# Side-chain changes in an antibody Fv directed at a RelE/ParE family toxin

A phenylalanine on a helix, flanked in sequence by a glutamate and a methionine, marked the site examined here. The target was a RelE/ParE family toxin of a type II toxin-antitoxin system from Prevotellaceae, possibly a single domain of the protein.

Target sequence: MEIKTDALFKKEIKKCIEYALQEFGLKTARKWQTQYKEIKRLLEFMPKRYPIVAHFRNETMEFRGATIMKNFKIIYFYNEEKDIIWLVDLWDLRQDPRKLNIRARRIERKDYH

Starting antibody Fv: VH: QVQLQESGPGLVKPSETLSLTCTVSGFIDSGAKWHWVRQAPGKGLEWLGVILSSGNTMYNTPFTSRLTISVDTSKNQFSLKLSSVTAADTAVYYCARQGPPAFDHWGQGTLVTVSS VL: EIVLTQSPDFQSVTPKEKVTITCRASQSIERSLHWYQQKPDQSPKLLIKHASTLQSGIPSRFSGSGSGTDFTLTINSLEAEDAATYYCQQSENMPLTFGQGTKLEIK

Predicted structure:
Amino acid sequence: MEIKTDALFKKEIKKCIEYALQEFGLKTARKWQTQYKEIKRLLEFMPKRYPIVAHFRNETMEFRGATIMKNFKIIYFYNEEKDIIWLVDLWDLRQDPRKLNIRARRIERKDYH
Amino acid sequence: QVQLQESGPGLVKPSETLSLTCTVSGFIDSGAKWHWVRQAPGKGLEWLGVILSSGNTMYNTPFTSRLTISVDTSKNQFSLKLSSVTAADTAVYYCARQGPPAFDHWGQGTLVTVSS
Amino acid sequence: EIVLTQSPDFQSVTPKEKVTITCRASQSIERSLHWYQQKPDQSPKLLIKHASTLQSGIPSRFSGSGSGTDFTLTINSLEAEDAATYYCQQSENMPLTFGQGTKLEIK
């Protein structure tokens, strides 16, 4: 089992943790890191634990979402054949749903091997 | 190829700790998961828990308070400790490798009897 | 916890006959179902992985099928050496669970 991270996800998770530290302090930033670490641990044992995300049109690549910090969702893809998890994006569920559809289309254009 | 061998005492007294080691020929790689499974005499297979080369573990619910699985990658070994044993823990204990998705290599099994 | 129920518990069969063993899951496990053979005083041996994929070194008379909740192990033209107990096992969710086993005897 490998967990790989897309550049988009790395940027978004870093940005969220930095914002949390700056606006809410060290306790909130540590809570982000703790929840992220636990989600990764669960994915190592149960890669299909989290539900399929309906925003995607392409059913041949089943993207899933793990809720983090109540209002965010880690978007990932599990390549079962290779036993690889790709963390591809981090969604703020409070934003306009139309923006999430645009993000989903951009993700679908990438090839996760 | 990969071979697994269980070792440890075959007789354990009630209330004591059952301790077993699985030795892996080759190395404990990050691509596989390492399991303990047991089988009481005349009964079916029971999954106990799993460990990754990182040391991350998950245990079957009835055993969470009594079971410890550990790994020593430098010795190509992973181990089981089951505390406070009773006669109900009498079983053949297997170590197994999960090369995704299934248990593709098993040790020969070792019988552990819990008796006074 | 996902319960796997095998059927039958026991079957006595004549050599060269076709044998079918079923495994039913209490909820969908997609294709994350695996079959093992265990002979007396031996460790289990992997036969079929991911519902239908034959493990290397296993005779072609063994086959598996199914998805979701209903799975089947088939042995075409049973041989005397196939006398054993057969287990299904799921890897979709933790805890990992086994079926109760199906014992085959050959006459």

All structures and binding effects described here were predicted by computation, and none was measured. Residues were numbered sequentially along each chain, without an antibody numbering scheme.

In the starting model, that phenylalanine, target F45, lay against heavy-chain V50, L52, N56 and M58 and light-chain M94. Nearby, light-chain E30 and E92 formed salt bridges with target K48. Each design was made from, and compared with, the best so far, termed the incumbent.

## Heavy-chain P to Y at position 100

Changing heavy-chain P to Y at position 100, in CDR-H3, improved the modelled interface. Proline had rested against target D83. Tyrosine kept that contact, lay against target E80, and formed hydrogen bonds with target Y78 and the E80 backbone, suggesting that a long ring with a polar tip suited this patch. The design became the incumbent.

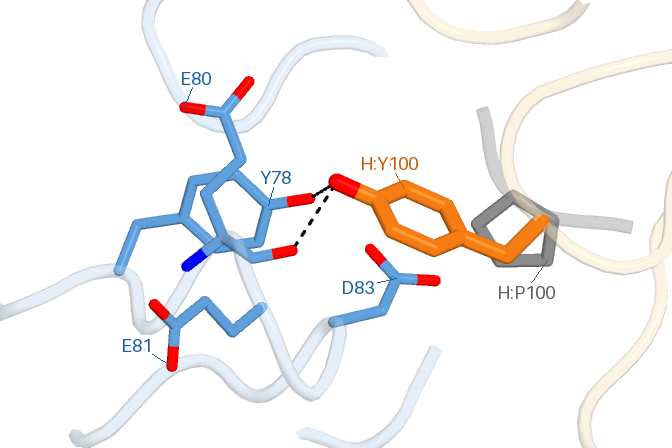
Heavy-chain P to Y at position 100, with the old side chain in gray, the new in orange, and target Y78, E80, E81 and D83 in blue. Each close-up shows one of several predicted models, with close polar atoms joined by dashes; only those that persist from model to model count as bonds in the text.

## Heavy-chain Y to F at position 100

The heavy-chain change of Y to F at position 100 was predicted to be damaging. Phenylalanine still met target E80 and D83, but the hydrogen bonds disappeared. Since the side chains differ only by a hydroxyl, that group appeared to contribute, and tyrosine was retained.

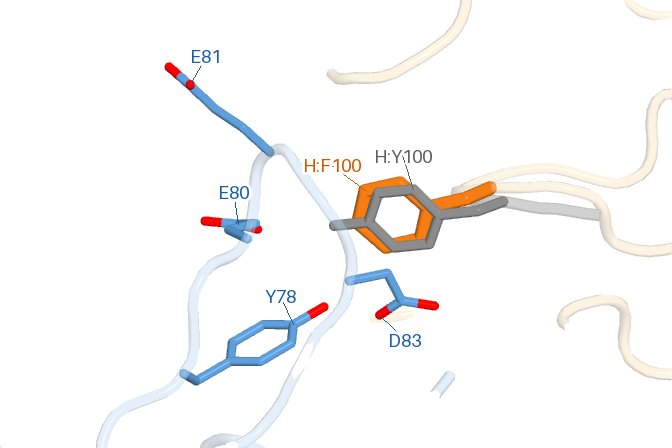
Heavy-chain Y to F at position 100, with target Y78, E80, E81 and D83.

## Heavy-chain M to W at position 58

With heavy-chain M to W at position 58, in CDR-H2, the modelled interface deteriorated sharply. Methionine had covered target F45 and M46, whereas tryptophan met R41 and F45. Despite new contacts elsewhere, heavy-chain G31 and K33 lost their hydrogen bonds to the backbone of target M1 and E44, respectively. The rigid indole probably disturbed a fit that flexible methionine allowed, and the change was discarded.

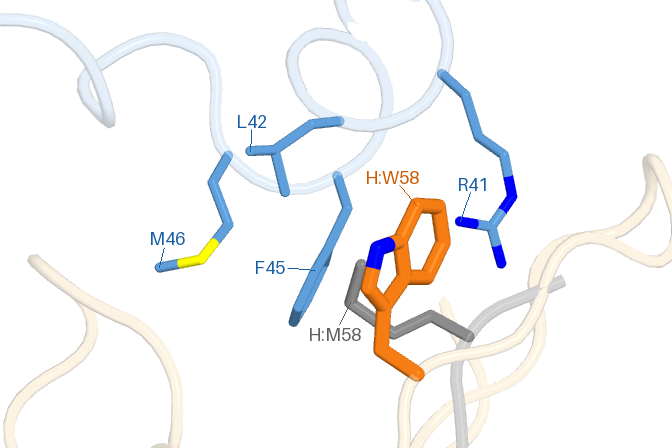
Heavy-chain M to W at position 58, with target R41, L42, F45 and M46.

## Light-chain E to K at position 30

Light-chain E to K at position 30, in CDR-L1, was predicted to be strongly damaging and was dropped. Glutamate had paired with target K48, although it also sat near the like-charged E80. Lysine only grazed target R49, the binder shifted, and the heavy-chain hydrogen bonds to the backbone of target M1 and E44 were lost. Reversing the charge facing K48 was a plausible cause.

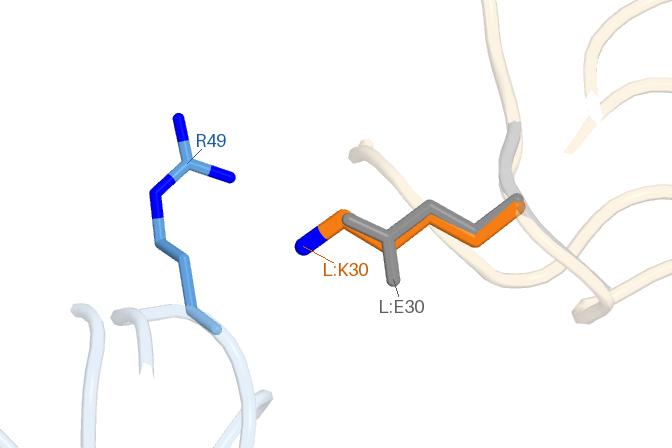
Light-chain E to K at position 30, with target R49 and the old binder superimposed on the new pose.

## Heavy-chain S to M at position 30, G to L at position 31 and V to F at position 50

This design combined heavy-chain S to M at position 30, G to L at position 31 and V to F at position 50, and was predicted to be severely damaging. In the incumbent, S30 had no stable target contact, G31 bonded backbone to backbone with target M1, and V50 touched target F45. The variant could not be placed reliably on the target, so neither a contact nor a single change could be blamed. None was kept.

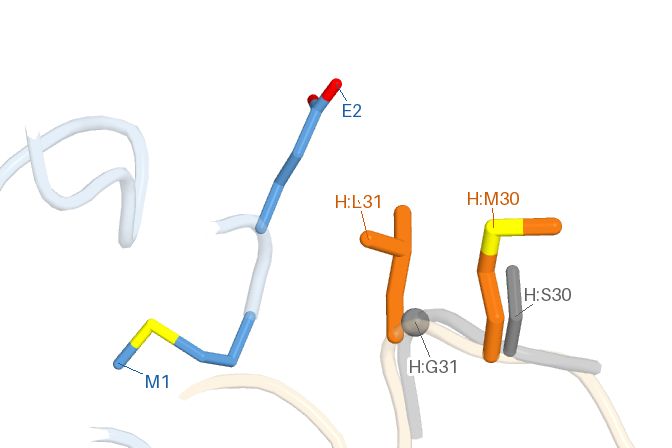
Heavy-chain G to L at position 31 and S to M at position 30, overlaid on the earlier design's pose, with target M1 and E2.

## Heavy-chain V to L at position 50

Made alone, heavy-chain V to L at position 50 caused the modelled interface to deteriorate markedly. Leucine still touched target F45, but heavy-chain T57 lost its backbone hydrogen bond to target R41, and heavy-chain M58 parted from target M46. Even a little extra bulk may have displaced the neighbouring stretch of CDR-H2. Valine stayed.

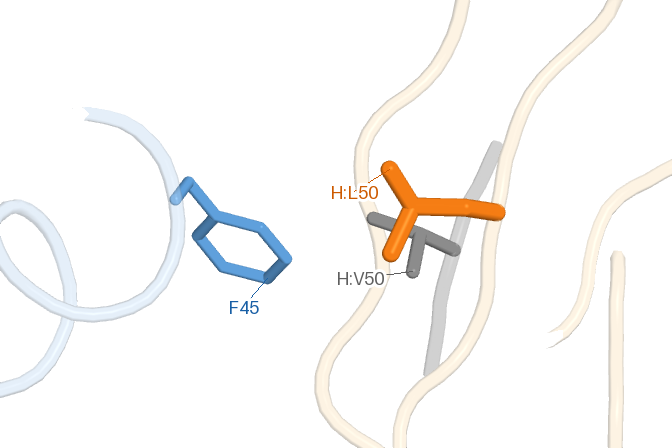
Heavy-chain V to L at position 50, with target F45.

## Light-chain S to K at position 32

The light-chain change of S to K at position 32, in CDR-L1, was predicted to be highly damaging. Serine had only brushed target E80. Lysine found no lasting partner, and the salt bridge between light-chain E92 and target K48 vanished, perhaps because the added positive charge competed for the glutamate or repelled K48. The incumbent stood.

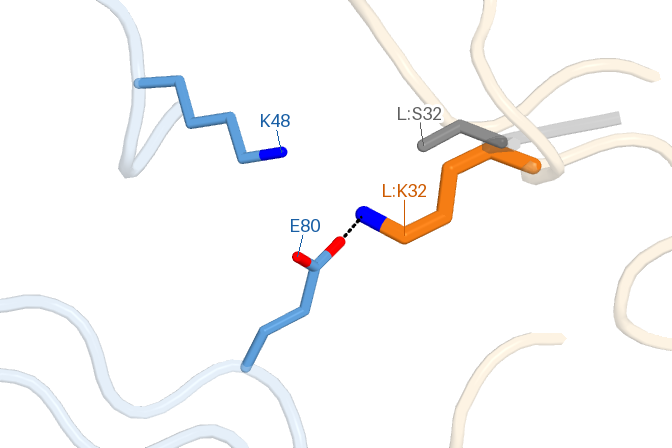
Light-chain S to K at position 32, with target K48 and E80.

## Light-chain E to W at position 92

After light-chain E to W at position 92, in CDR-L3, the modelled interface deteriorated greatly. Tryptophan gave up the salt bridge to target K48 and made no stable contact in return. Heavy-chain M58 also lost target M46, and heavy-chain Y100 its hydrogen bond to target Y78. The charge pair seemed to steady the wider interface, and glutamate was kept.

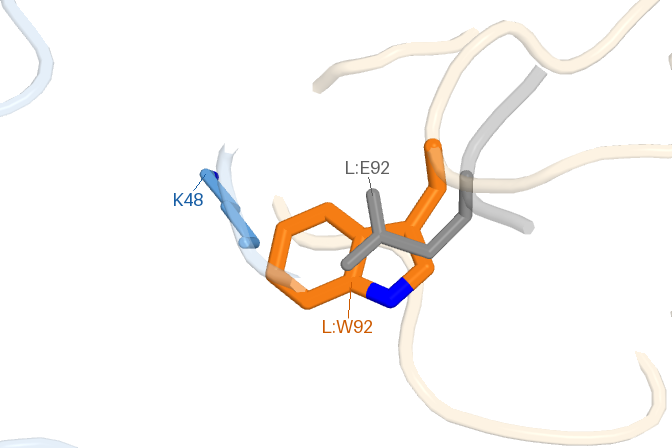
Light-chain E to W at position 92, with target K48.

## Heavy-chain S to M at position 30, K to L at position 33 and L to F at position 52

Together, heavy-chain S to M at position 30, K to L at position 33 and L to F at position 52 were predicted to be severely damaging and were discarded. K33 had donated a hydrogen bond to the backbone of target E44, while L52 lay against E44 and F45. A leucine side chain cannot supply that bond, but no dependable arrangement of the complex emerged, and the cause remained unresolved.

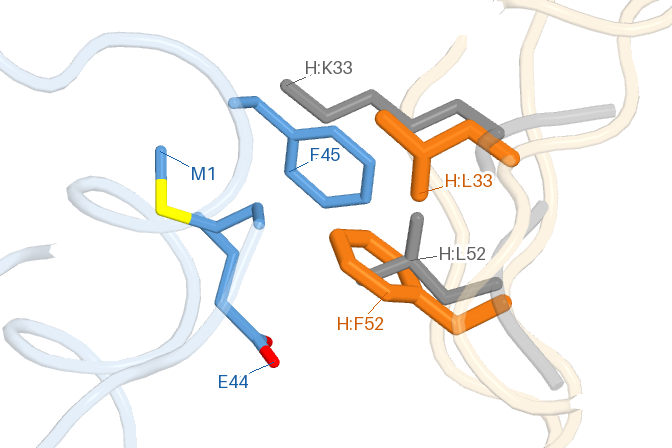
Heavy-chain L to F at position 52 and K to L at position 33, overlaid on the earlier design's pose, with target M1, E44 and F45.

## Heavy-chain Y to T at position 100

Changing heavy-chain Y to T at position 100 made the modelled interface deteriorate sharply. Tyrosine's hydrogen bonds and packing gave way to glancing contact with target E81, K82 and D83. Threonine also carries a hydroxyl, but was presumably too short to deliver it to target Y78. Tyrosine remained.

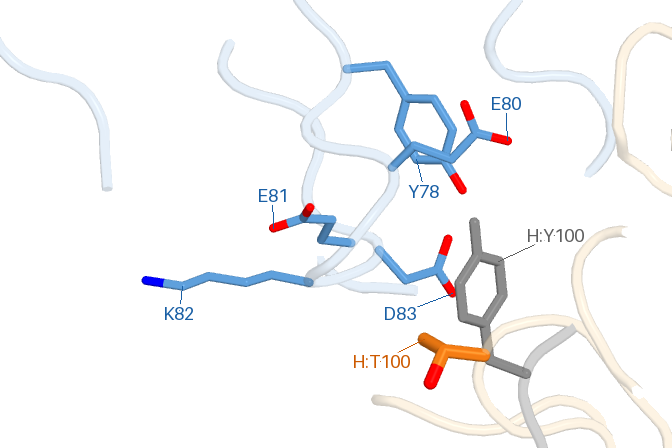
Heavy-chain Y to T at position 100, with target Y78, E80, E81, K82 and D83.

## Heavy-chain L to R at position 52

Heavy-chain L to R at position 52, in CDR-H2, was predicted to be advantageous. Arginine preserved leucine's packing against target E44 and F45, added a salt bridge to E44, and reached target M1, touching it and hydrogen bonding to its backbone. Its aliphatic stem apparently stood in for leucine while its charged tip found polar partners. This design became the incumbent.

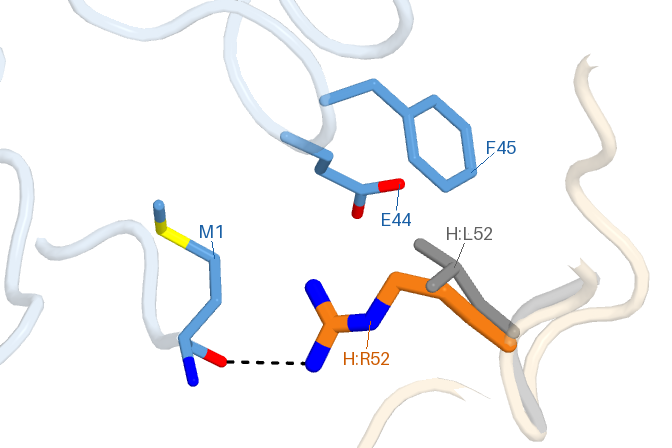
Heavy-chain L to R at position 52, with target M1, E44 and F45.

## Heavy-chain M to E at position 58

The heavy-chain change of M to E at position 58 was predicted to be strongly damaging and was rejected. The binder's placement became too uncertain to assign contacts. Methionine had covered target F45 and M46, and burying a carboxylate against such nonpolar groups would probably have been costly.

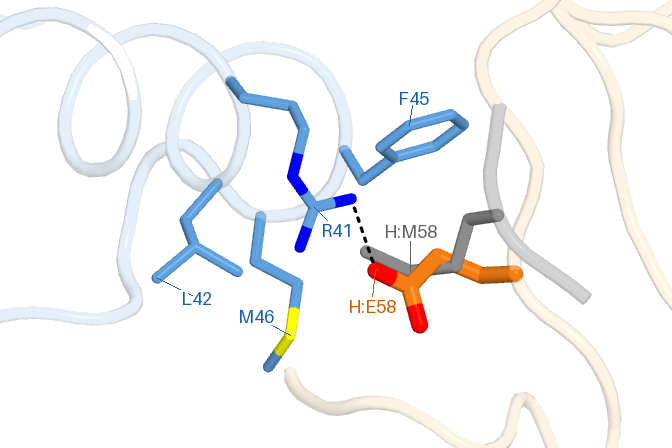
Heavy-chain M to E at position 58, with target R41, L42, F45 and M46.

## Light-chain N to L at position 93

With light-chain N to L at position 93, in CDR-L3, the modelled interface deteriorated. Asparagine had only skimmed target M46, and leucine made no consistent contact, so the contacts offered little explanation. Asparagine was retained.

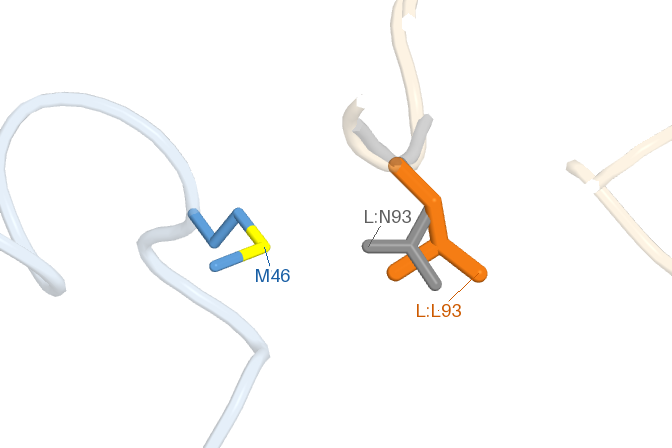
Light-chain N to L at position 93, with target M46.

## Light-chain M to W at position 94

Light-chain M to W at position 94 was predicted to be severely damaging. Methionine had lain against target F45 and M46, whereas the variant yielded no trustworthy model of the complex. The indole may have been too bulky for this part of CDR-L3, and the incumbent was unchanged.

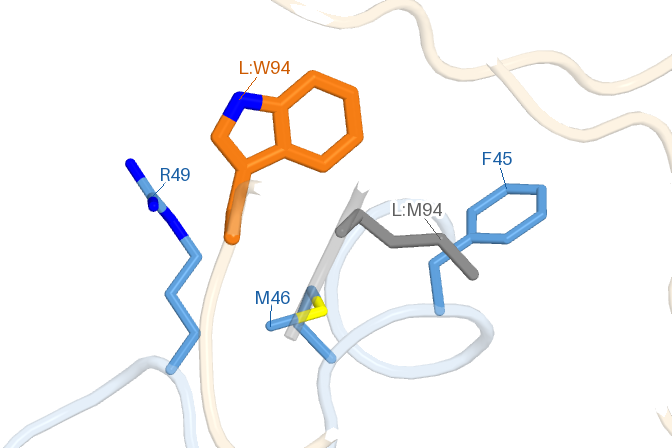
Light-chain M to W at position 94, with target F45, M46 and R49.

## Heavy-chain I to L at position 28, G to K at position 31 and T to W at position 57

When heavy-chain I to L at position 28, G to K at position 31 and T to W at position 57 were combined, the modelled interface improved. In CDR-H1, position 28 still had no stable target contact, while K31 kept the backbone bond to target M1 and added packing and a salt bridge with target E2. W57 preserved threonine's backbone hydrogen bond to target R41. No single change could be credited, and all three passed into the new incumbent.

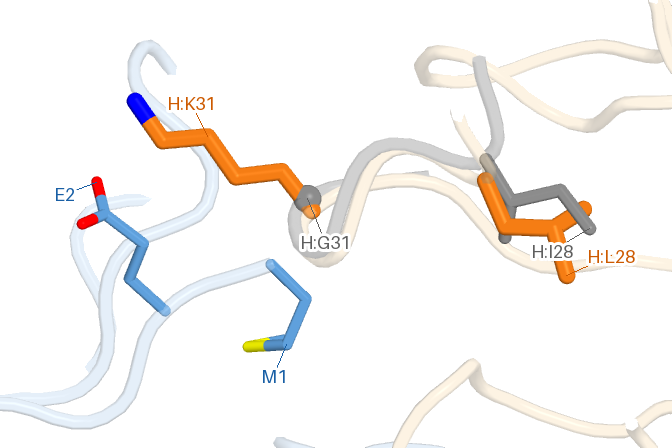
Heavy-chain G to K at position 31 and I to L at position 28, with target M1 and E2.

## Heavy-chain K to L at position 31

Heavy-chain K to L at position 31 was predicted to be tolerated, with essentially no gain or loss. Leucine retained the backbone bond to target M1 and the packing against E2, suggesting that the lost salt bridge had contributed little. The incumbent kept its lysine.

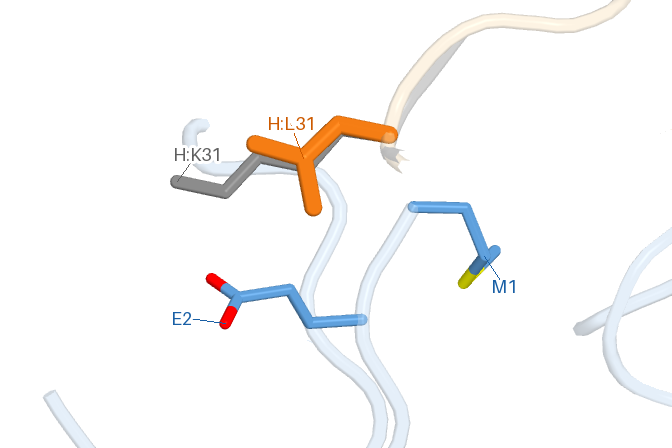
Heavy-chain K to L at position 31, with target M1 and E2.

## Heavy-chain W to R at position 57 and Y to S at position 100, with light-chain E to Y at position 92

Combining heavy-chain W to R at position 57 and Y to S at position 100 with light-chain E to Y at position 92 made the modelled interface deteriorate greatly. R57 kept the backbone bond to target R41. S100 still met target D83 and the E80 backbone but no longer bonded to Y78, and Y92 touched target K48 without a salt bridge. These losses probably outweighed a new salt bridge between light-chain E30 and target R64, although their effects could not be separated. The design was discarded.

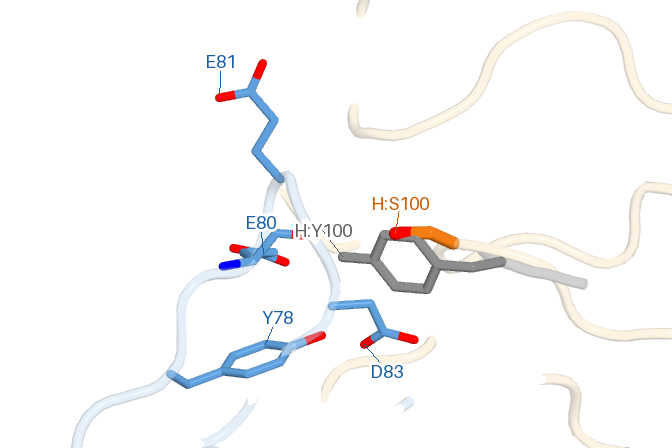
Heavy-chain Y to S at position 100, with target Y78, E80, E81 and D83.

## The final design and the preferences of the site

The best design carried heavy-chain L28, K31, R52, W57 and Y100 with the original light chain. Its interface was modelled with confidence and was predicted to be greatly improved over the start.

Final sequence: VH: QVQLQESGPGLVKPSETLSLTCTVSGFLDSKAKWHWVRQAPGKGLEWLGVIRSSGNWMYNTPFTSRLTISVDTSKNQFSLKLSSVTAADTAVYYCARQGYPAFDHWGQGTLVTVSS VL: EIVLTQSPDFQSVTPKEKVTITCRASQSIERSLHWYQQKPDQSPKLLIKHASTLQSGIPSRFSGSGSGTDFTLTINSLEAEDAATYYCQQSENMPLTFGQGTKLEIK

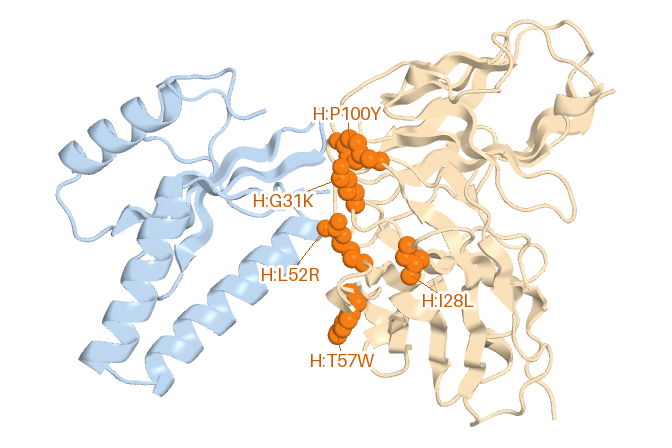
The final complex, with the target in pale blue, the binder in pale orange, and side chains that differ from the start as orange spheres.

The predictions favored a close, nonpolar fit around target F45 and M46, supplied by a small valine at heavy-chain 50 and flexible methionines at heavy-chain 58 and light-chain 94. Around this core, they favored arginine at heavy-chain 52 for target E44 and M1, tyrosine at heavy-chain 100 for target Y78 and E80, and glutamates at light-chain 30 and 92 for target K48. Heavy-chain K33 and N56 hydrogen bonded to target E44, though neither was tested alone. Heavy-chain 31 and 57 bonded through their backbones, and the former accepted lysine or leucine. The predictions argued against adding bulk or charge to the core, shortening heavy-chain Y100 or removing its hydroxyl, placing leucine at light-chain 93, and removing an acid or adding a lysine opposite target K48.